# A minibinder against a YokE-like PH domain

A methionine sits in a loop of the target, flanked by an isoleucine and an arginine, so that a greasy patch lies right beside a positive charge. The target is a YokE-like PH domain-containing protein from Bacteroidota, possibly just one domain of it, and the binder is a helical miniprotein of 84 residues.

Target sequence: MINDLKKFLNEKQDLRAVEKTLKKINSLLILNEEVKYIVVQKKPAINWSPDCIVLTNKRIIFCRPRNFGLAMDVHGYNWKDVADCHIKEGIMRATFTMRTVRNRSNMMDYLPKNQARKLYQFAQEREGEMREFRRQRELEDKRATAGGGTVVNNAQTPNESS

Starting binder: SILKELIKYYKFTAKYYEKITGKPGSELAKLLKDEAAFERFLKKAMKKLGKDSEEFKTMVEFGEIMFDFEDEFEELMKELEEMQ

Predicted starting complex, target first:
Amino acid sequence: MINDLKKFLNEKQDLRAVEKTLKKINSLLILNEEVKYIVVQKKPAINWSPDCIVLTNKRIIFCRPRNFGLAMDVHGYNWKDVADCHIKEGIMRATFTMRTVRNRSNMMDYLPKNQARKLYQFAQEREGEMREFRRQRELEDKRATAGGGTVVNNAQTPNESS
Amino acid sequence: SILKELIKYYKFTAKYYEKITGKPGSELAKLLKDEAAFERFLKKAMKKLGKDSEEFKTMVEFGEIMFDFEDEFEELMKELEEMQ
């Protein structure tokens, strides 16, 4: 768990904001959920700590510190519920926008452009994994249905690949 | 640490700051404390050099690092003061 976070240190992030974010969200992570990346907003007028987007293997989480960092607004979205994502790049900053299948949206501006690109790429990879997972489930359902009431436990031919 | 590269990018950007604005390159250190001012310089640089030029892209990347990573910015500023 801590070892996974060392991978993010090679990307030169705001360690103070990352550490504060991790402390607040750690109790909100679900079983087998790992933080993979954190994107830190660089808006200059924030009084105590910047807003962040946390990417996990299961969710995208928008974190907005409140009350001088003593509290945090947290909005998590499972990757399966994310319908699309969009980034809008300026010269040095970017805005990330996300929409869910239920017409909810969230966005964060003033993101470092390179981090916003990684965020977008990560989200696209998660969408592809969800699409592949559903395809595999559909194929297994068709195989089970084609087997009807007789379950064939590979008694005939174990000549498979993959 | 990328301090050696940051020094190189600083000198490169200061050279183009002089060429594009006519102001002394030494003013870049002040510009790196004012993101809006630096972005205005980048807009001028884009018009003169083109958005696809390697020189413009280099200065954008340098600015991104300076305004995104406070520790790297502080290291560079400290090193620049010692070089005077």
């Amino acid at each position: 768990m801590i070892n996974d976070l060392k991978k993010f240190l090679n990307e030169k992030q705001d360690l103070r904001a990352v550490e504060k974010t991790l402390k607040k969200i750690n109790s909100l992570l679900i079983l087998n959920e790992e933080v993979k990346y954190i994107v830190v907003q660089k808006k200059p007028a924030i009084n105590w700590s910047p807003d962040c987007i946390v990417l996990t293997n299961k969710r995208i989480i928008f974190c907005r510190p409140r009350n001088f960092g003593l509290a945090m607004d947290v909005h998590g979205y499972n990757w399966k519920d994310v319908a699309d994502c969009h980034i809008k790049e300026g010269i040095m900053r970017a805005t990330f926008t996300m929409r869910t299948v239920r017409n909810r949206s969230n966005m964060m501006d003033y993101l470092p452009k390179n981090q916003a690109r990684k965020l977008y790429q990560f989200a696209q990879e998660r969408e592809g994994e969800m699409r592949e997972f559903r395809r595999q489930r559909e194929l297994e359902d068709k195989r089970a249905t084609a087997g009807g009431g007789t379950v064939v436990n590979n008694a005939q031919t174990p000549n498979e690949s993959s | 640490s990328i301090l050696k590269e940051l020094i190189k990018y600083y000198k490169f950007t200061a050279k183009y700051y002089e060429k594009i604005t006519g102001k002394p390159g030494s003013e870049l250190a002040k510009l790196l404390k004012d993101e809006a001012a630096f972005e205005r310089f980048l807009k001028k640089a884009m018009k003169k050099l083109g958005k696809d030029s390697e020189e413009f892209k280099t200065m954008v990347e340098f600015g991104e690092i300076m305004f995104d990573f406070e520790d790297e910015f502080e290291e560079l500023m400290k090193e620049l003061e010692e070089m005077q």

All structures and binding effects here are computed predictions and should not be taken as experimental findings. Each round makes substitutions in the template, meaning the best binder so far.

At the outset, binder helices 3 and 4 surround the target's Ile91 and Met92. The binder's Glu35 and Asp68 pair with target Arg93, and its Glu64 with target Lys113, while its Phe69 rests on target Lys12 and Gln13.

## The Met92 loop and its surroundings

Round 1 tests p.Glu64Lys against the template, and the prediction is far worse. The glutamate, on helix 4, packs on target Met92 and forms a salt bridge with target Lys113. The variant has no reliable pose, plausibly because lysine turns that attraction into repulsion.

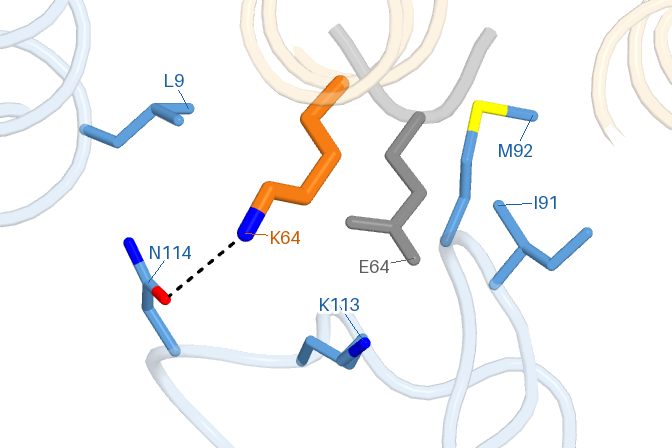
p.Glu64Lys near target Met92 and Lys113, with the old side chain gray, the new one orange and target residues blue. Here and below, any dashes link polar atoms that lie close in one sampled model; the description keeps to bonds found in a majority of the models.

Round 2 combines p.Glu39Pro, p.Gly63Ser and p.Asp68Glu, and predicted recognition of the target is much poorer. Binder positions 39 and 63 only graze the Met92 loop, whereas Asp68 hydrogen-bonds to the backbone of target Lys42 besides pairing with Arg93. No dependable complex emerges. Proline could disrupt helix 3, but the three effects cannot be separated.

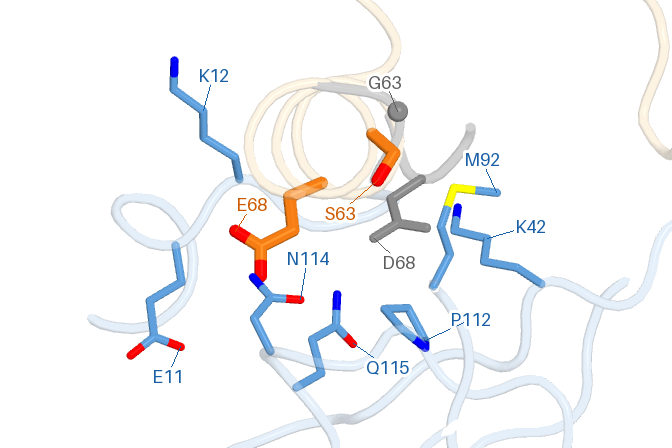
p.Asp68Glu and p.Gly63Ser laid onto the template's pose, near target Lys42, Met92 and Pro112.

Against the template, the p.Glu39Tyr variant of round 3 loses heavily on predicted affinity. The glutamate merely brushes target Ile91 and Met92, yet with an aromatic ring here the binder cannot be placed with confidence. So slight a contact does not explain the loss.

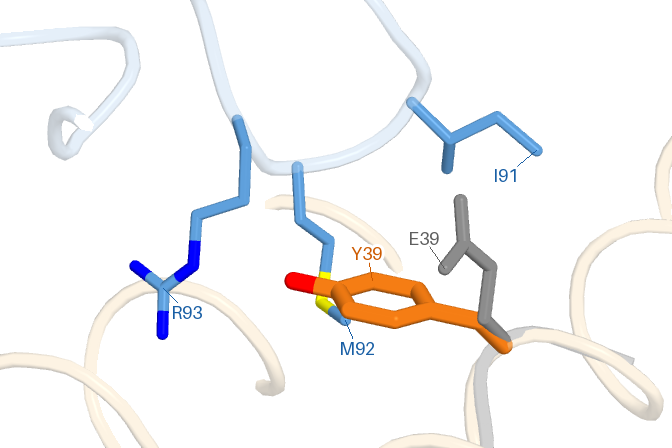
p.Glu39Tyr laid onto the template's pose, beside target Ile91, Met92 and Arg93.

With p.Val60Met, p.Phe67Asn and p.Glu72Tyr in round 4, modelled binding appears greatly diminished. In the template, Val60 packs on target Ile91 and Phe67 on target Met92, while Glu72 hardly reaches target Lys12. The variant's pose is uncertain. Trading a ring for a polar amide may strip cover from the methionine, though that change is not isolated.

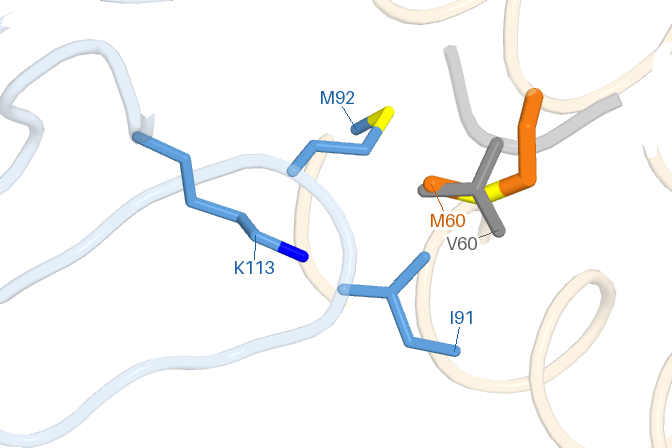
p.Val60Met near target Ile91, Met92 and Lys113.

In round 5, p.Phe69Gln makes predicted binding much weaker. Phe69, in the binder loop after helix 4, lies against target Lys12 and Gln13. Glutamine yields no convincing pose, perhaps because it lacks a broad face to lay on those side chains.

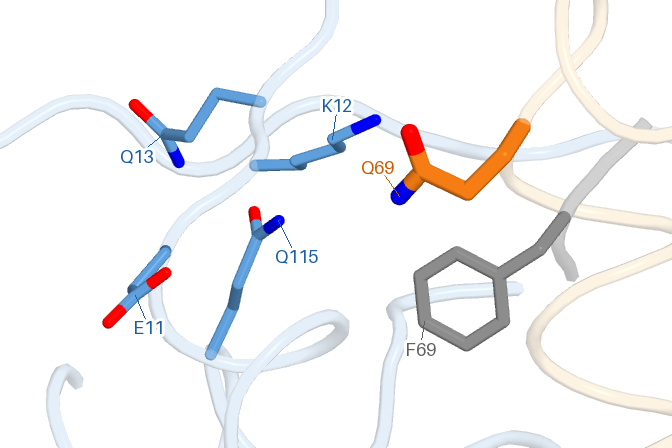
p.Phe69Gln near target Lys12 and Gln13.

Round 6 sets p.Glu39Met against the template, with a far worse computed result. Methionine might seem suited to the edge of target Ile91 and Met92, but the binder finds no settled position. With tyrosine also disfavored, the glutamate may contribute through its charge near this basic site.

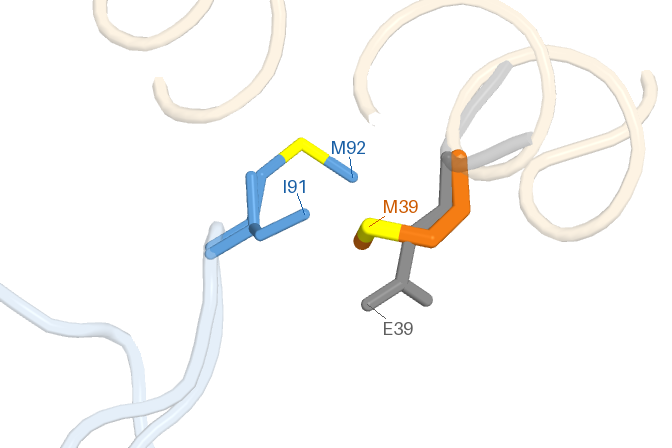
p.Glu39Met laid onto the template's pose, beside target Ile91 and Met92.

In the p.Glu64Asp variant of round 7, predicted recognition is much poorer, and no trustworthy pose remains. Aspartate keeps the charge but is one methylene shorter. The position probably needs reach as well, to lie along target Met92 and still meet Lys113.

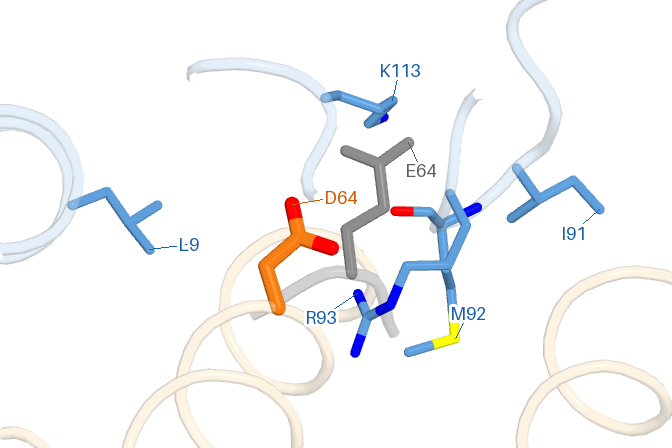
p.Glu64Asp near target Met92 and Lys113.

Round 8 brings p.Glu35Gln, which roughly ties with the template on predicted affinity. This helix 3 residue still packs on target Met92, and its salt bridge with Arg93 becomes a hydrogen bond; binder Glu39 now packs on Met92 too. A neutral partner for the arginine seems adequate here. The starting design remains the template.

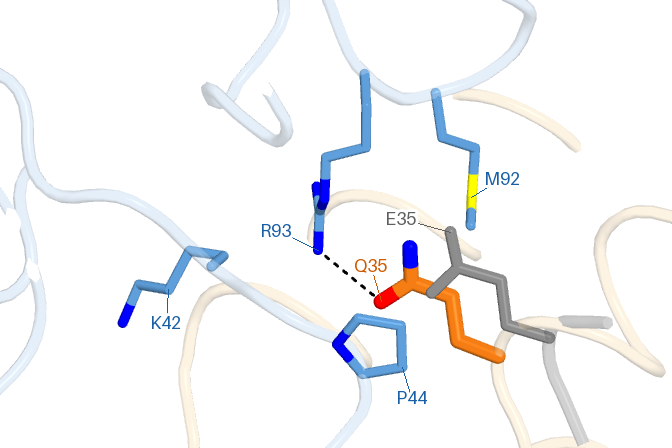
p.Glu35Gln near target Met92 and Arg93.

## The target's N-terminal segment and the adjoining loops

In the presence of p.Glu61Ala, in round 9, modelled binding appears enhanced. The glutamate on helix 4 has no steady contact, whereas alanine packs on target Leu5, and binder Tyr9 gains a hydrogen bond to the backbone of target Met1. A small nonpolar side chain presumably lets the target's first helix settle closer. This variant becomes the template.

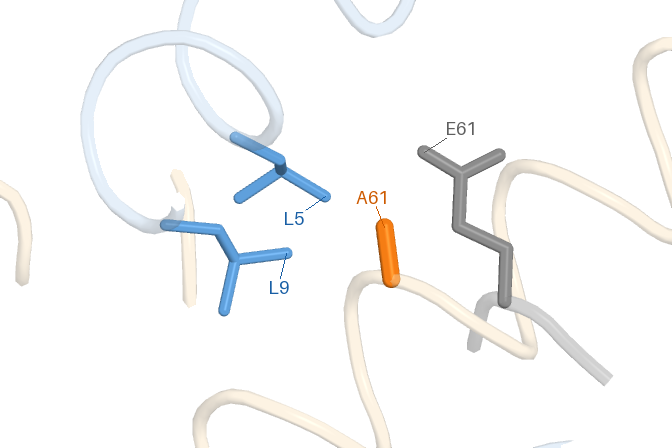
p.Glu61Ala near target Leu5 and Leu9.

In round 10, p.Phe69Ile makes predicted binding much weaker. The ring by now spans target Phe8, Lys12, Gln13 and Asp14, and its replacement leaves the pose unresolved. Since both polar glutamine and greasy isoleucine fare badly, the flat aromatic shape is probably what counts.

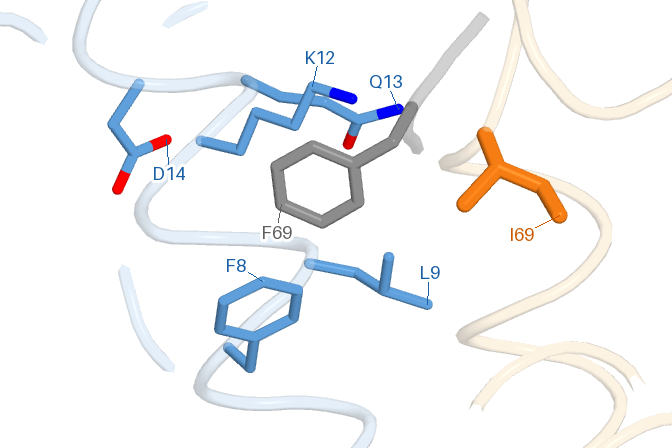
p.Phe69Ile among target Phe8, Lys12, Gln13 and Asp14.

Round 11 compares p.Val60Ile with the template, and the prediction is worse. Both side chains pack on target Ile91, so the contacts offer no clear explanation. The space may simply be too tight for an extra carbon.

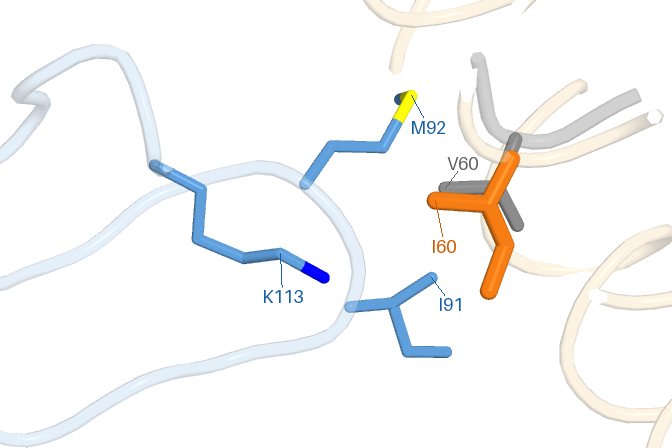
p.Val60Ile beside target Ile91.

In the p.Glu70Pro variant of round 12, predicted recognition is better. The glutamate makes no lasting contact, while proline packs on target Asp14. Proline often suits the start of a helix, here binder helix 5, and it also removes a negative charge near the aspartate; either could help. The substitution is carried forward.

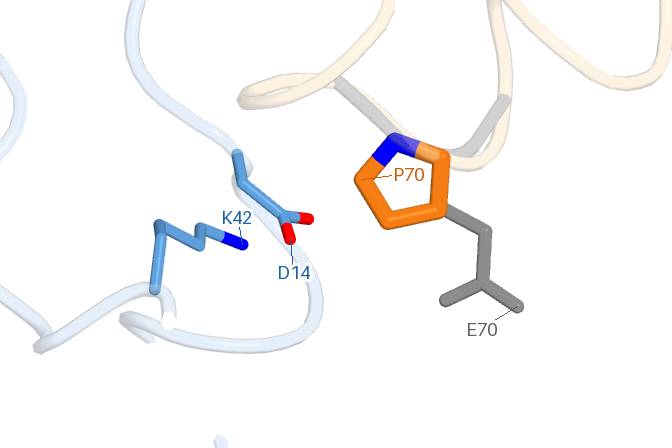
p.Glu70Pro near target Asp14 and Lys42.

Round 13 joins p.Glu5Lys, p.Ala45Ser and p.Asp68Glu, and the variant loses badly on predicted affinity. Binder Lys5 replaces a like-charge encounter with target Asp4 by a salt bridge, and position 45 stays out of contact. Glu68 keeps the backbone bond to target Lys42 and gains a hydrogen bond to Gln115, but gives up the bridge to Arg93. Binder Pro70 also leaves target Asp14. The longer acid is a suspect, being shared with round 2, but is never tested alone.

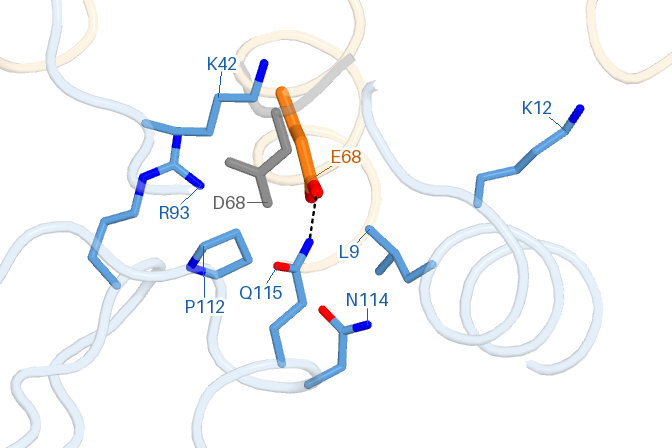
p.Asp68Glu among target Lys42, Arg93, Pro112 and Gln115.

With p.Asp71Glu in round 14, modelled binding appears essentially unaffected. Either acid on helix 5 forms a salt bridge with target Arg16. Glutamate adds packing on that arginine, and binder Thr58 touches target Ile2, without evident benefit. Length seems to matter little here, and the template keeps aspartate.

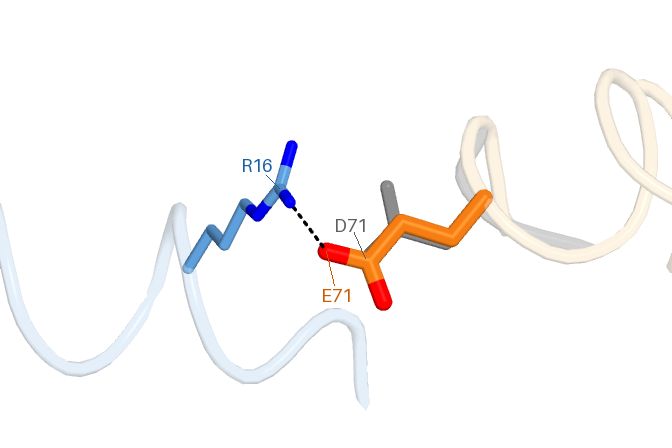
p.Asp71Glu beside target Arg16.

## The face formed by Leu5, Phe8 and Leu9

In round 15, p.Ala61Tyr, p.Glu64Trp and p.Pro70Asp together make predicted binding much weaker. In the template, Ala61 packs on target Ile2 and Leu5, Glu64 lies on target Leu9 and Met92 while bridging to Lys113, and Pro70 touches target Asp14. The variant has no credible pose. Crowding by the rings, loss of the bridge and an acid facing an acid are all possible causes.

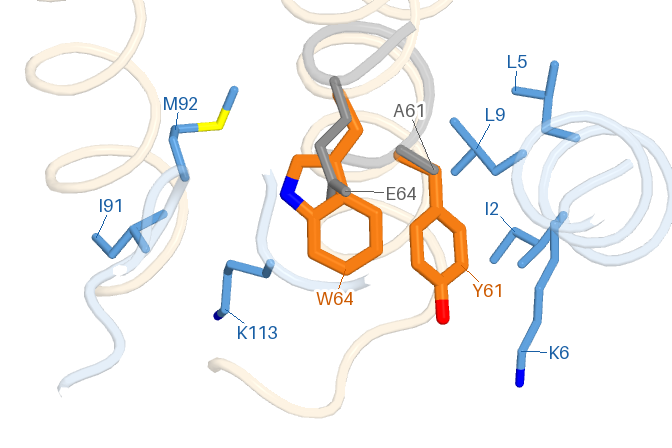
p.Glu64Trp and p.Ala61Tyr near target Leu5, Leu9, Met92 and Lys113.

Round 16 tests p.Ile2Phe, p.Tyr9Ala and p.Leu80Val, and the prediction is better than for the template. On binder helix 1, Phe2 covers target Leu5 as well as the Phe8 that isoleucine touched. Ala9 gives up the tyrosine's hydrogen bonds to target Met1 and Asp4 and its packing on Leu5, but still touches Met1, which binder Phe12 and Thr58 now join. Position 80 makes no steady contact, and Pro70 loses target Asp14. Better nonpolar packing may outweigh these losses, though no single substitution can take the credit. All three enter the template.

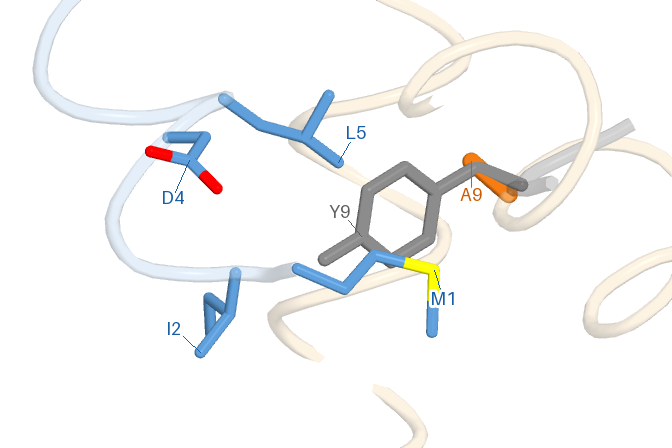
p.Tyr9Ala near target Met1, Asp4 and Leu5.

In round 17, with p.Glu5Val, p.Glu64Gln and p.Ile65Val, predicted recognition is about intact. Binder Val5 removes the like charge beside target Asp4 and packs on Asp4 and Leu5. Gln64 keeps its packing but loses the bridge to target Lys113, and Val65 retains target Phe8 and Leu9 while releasing Leu5. Gains and losses may cancel, and the template stands.

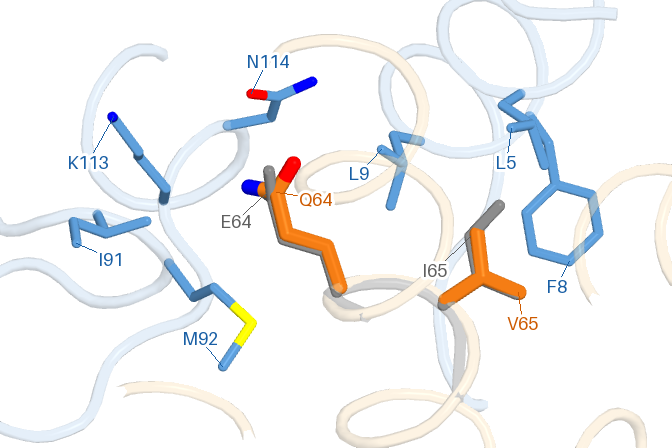
p.Glu64Gln and p.Ile65Val near target Leu5, Phe8, Leu9 and Lys113.

Round 18 takes p.Glu64Gln alone, and it loses to the template on predicted affinity. Packing on target Leu9 and Met92 survives while the Lys113 bridge goes, which points to a real contribution from the charge. It also suggests that one or both of the valines in round 17 made up the difference.

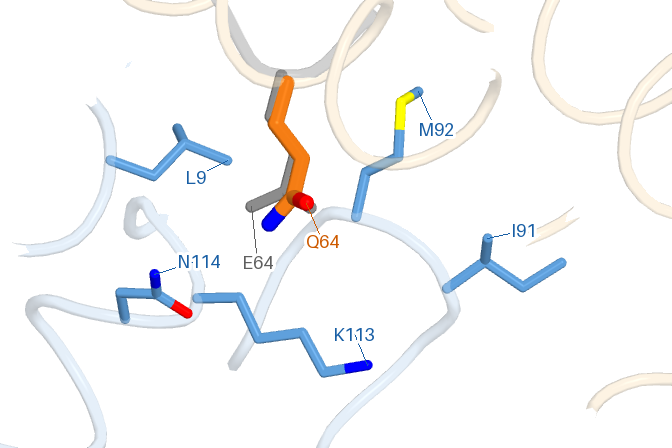
p.Glu64Gln near target Leu9, Met92 and Lys113.

## The interface as a whole

The best design is that of round 16, carrying p.Ile2Phe, p.Tyr9Ala, p.Glu61Ala, p.Glu70Pro and p.Leu80Val. It is predicted to bind far better than the starting design, with a confidently modelled interface.

Final binder: SFLKELIKAYKFTAKYYEKITGKPGSELAKLLKDEAAFERFLKKAMKKLGKDSEEFKTMVAFGEIMFDFPDEFEELMKEVEEMQ

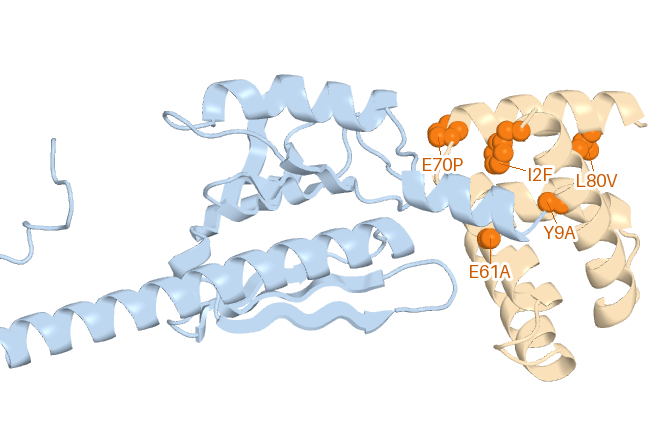
The final complex, with the target pale blue, the binder pale orange and side chains that differ from the start as orange spheres.

The predictions favor a binder that covers two nonpolar patches. Around target Ile91 and Met92, the binder supplies Phe38, Leu42 and Phe67, with valine preferred to isoleucine at 60. Against the target's N-terminal segment, it offers a small Ala61, a nonpolar residue at 65 and an aromatic Phe69. Phe2 and Ala9 are supported only as part of a combination, and proline is preferred to glutamate at 70.

The target's basic residues call for well-placed partners: glutamate at binder position 64 for Lys113, probably aspartate at 68 for Arg93 and the Lys42 backbone, glutamate or glutamine at 35 for Arg93, and either acid at 71 for Arg16. The predictions argue against shortening, neutralizing or reversing the acid at 64, removing the ring at 69, or putting a large hydrophobic residue in place of Glu39.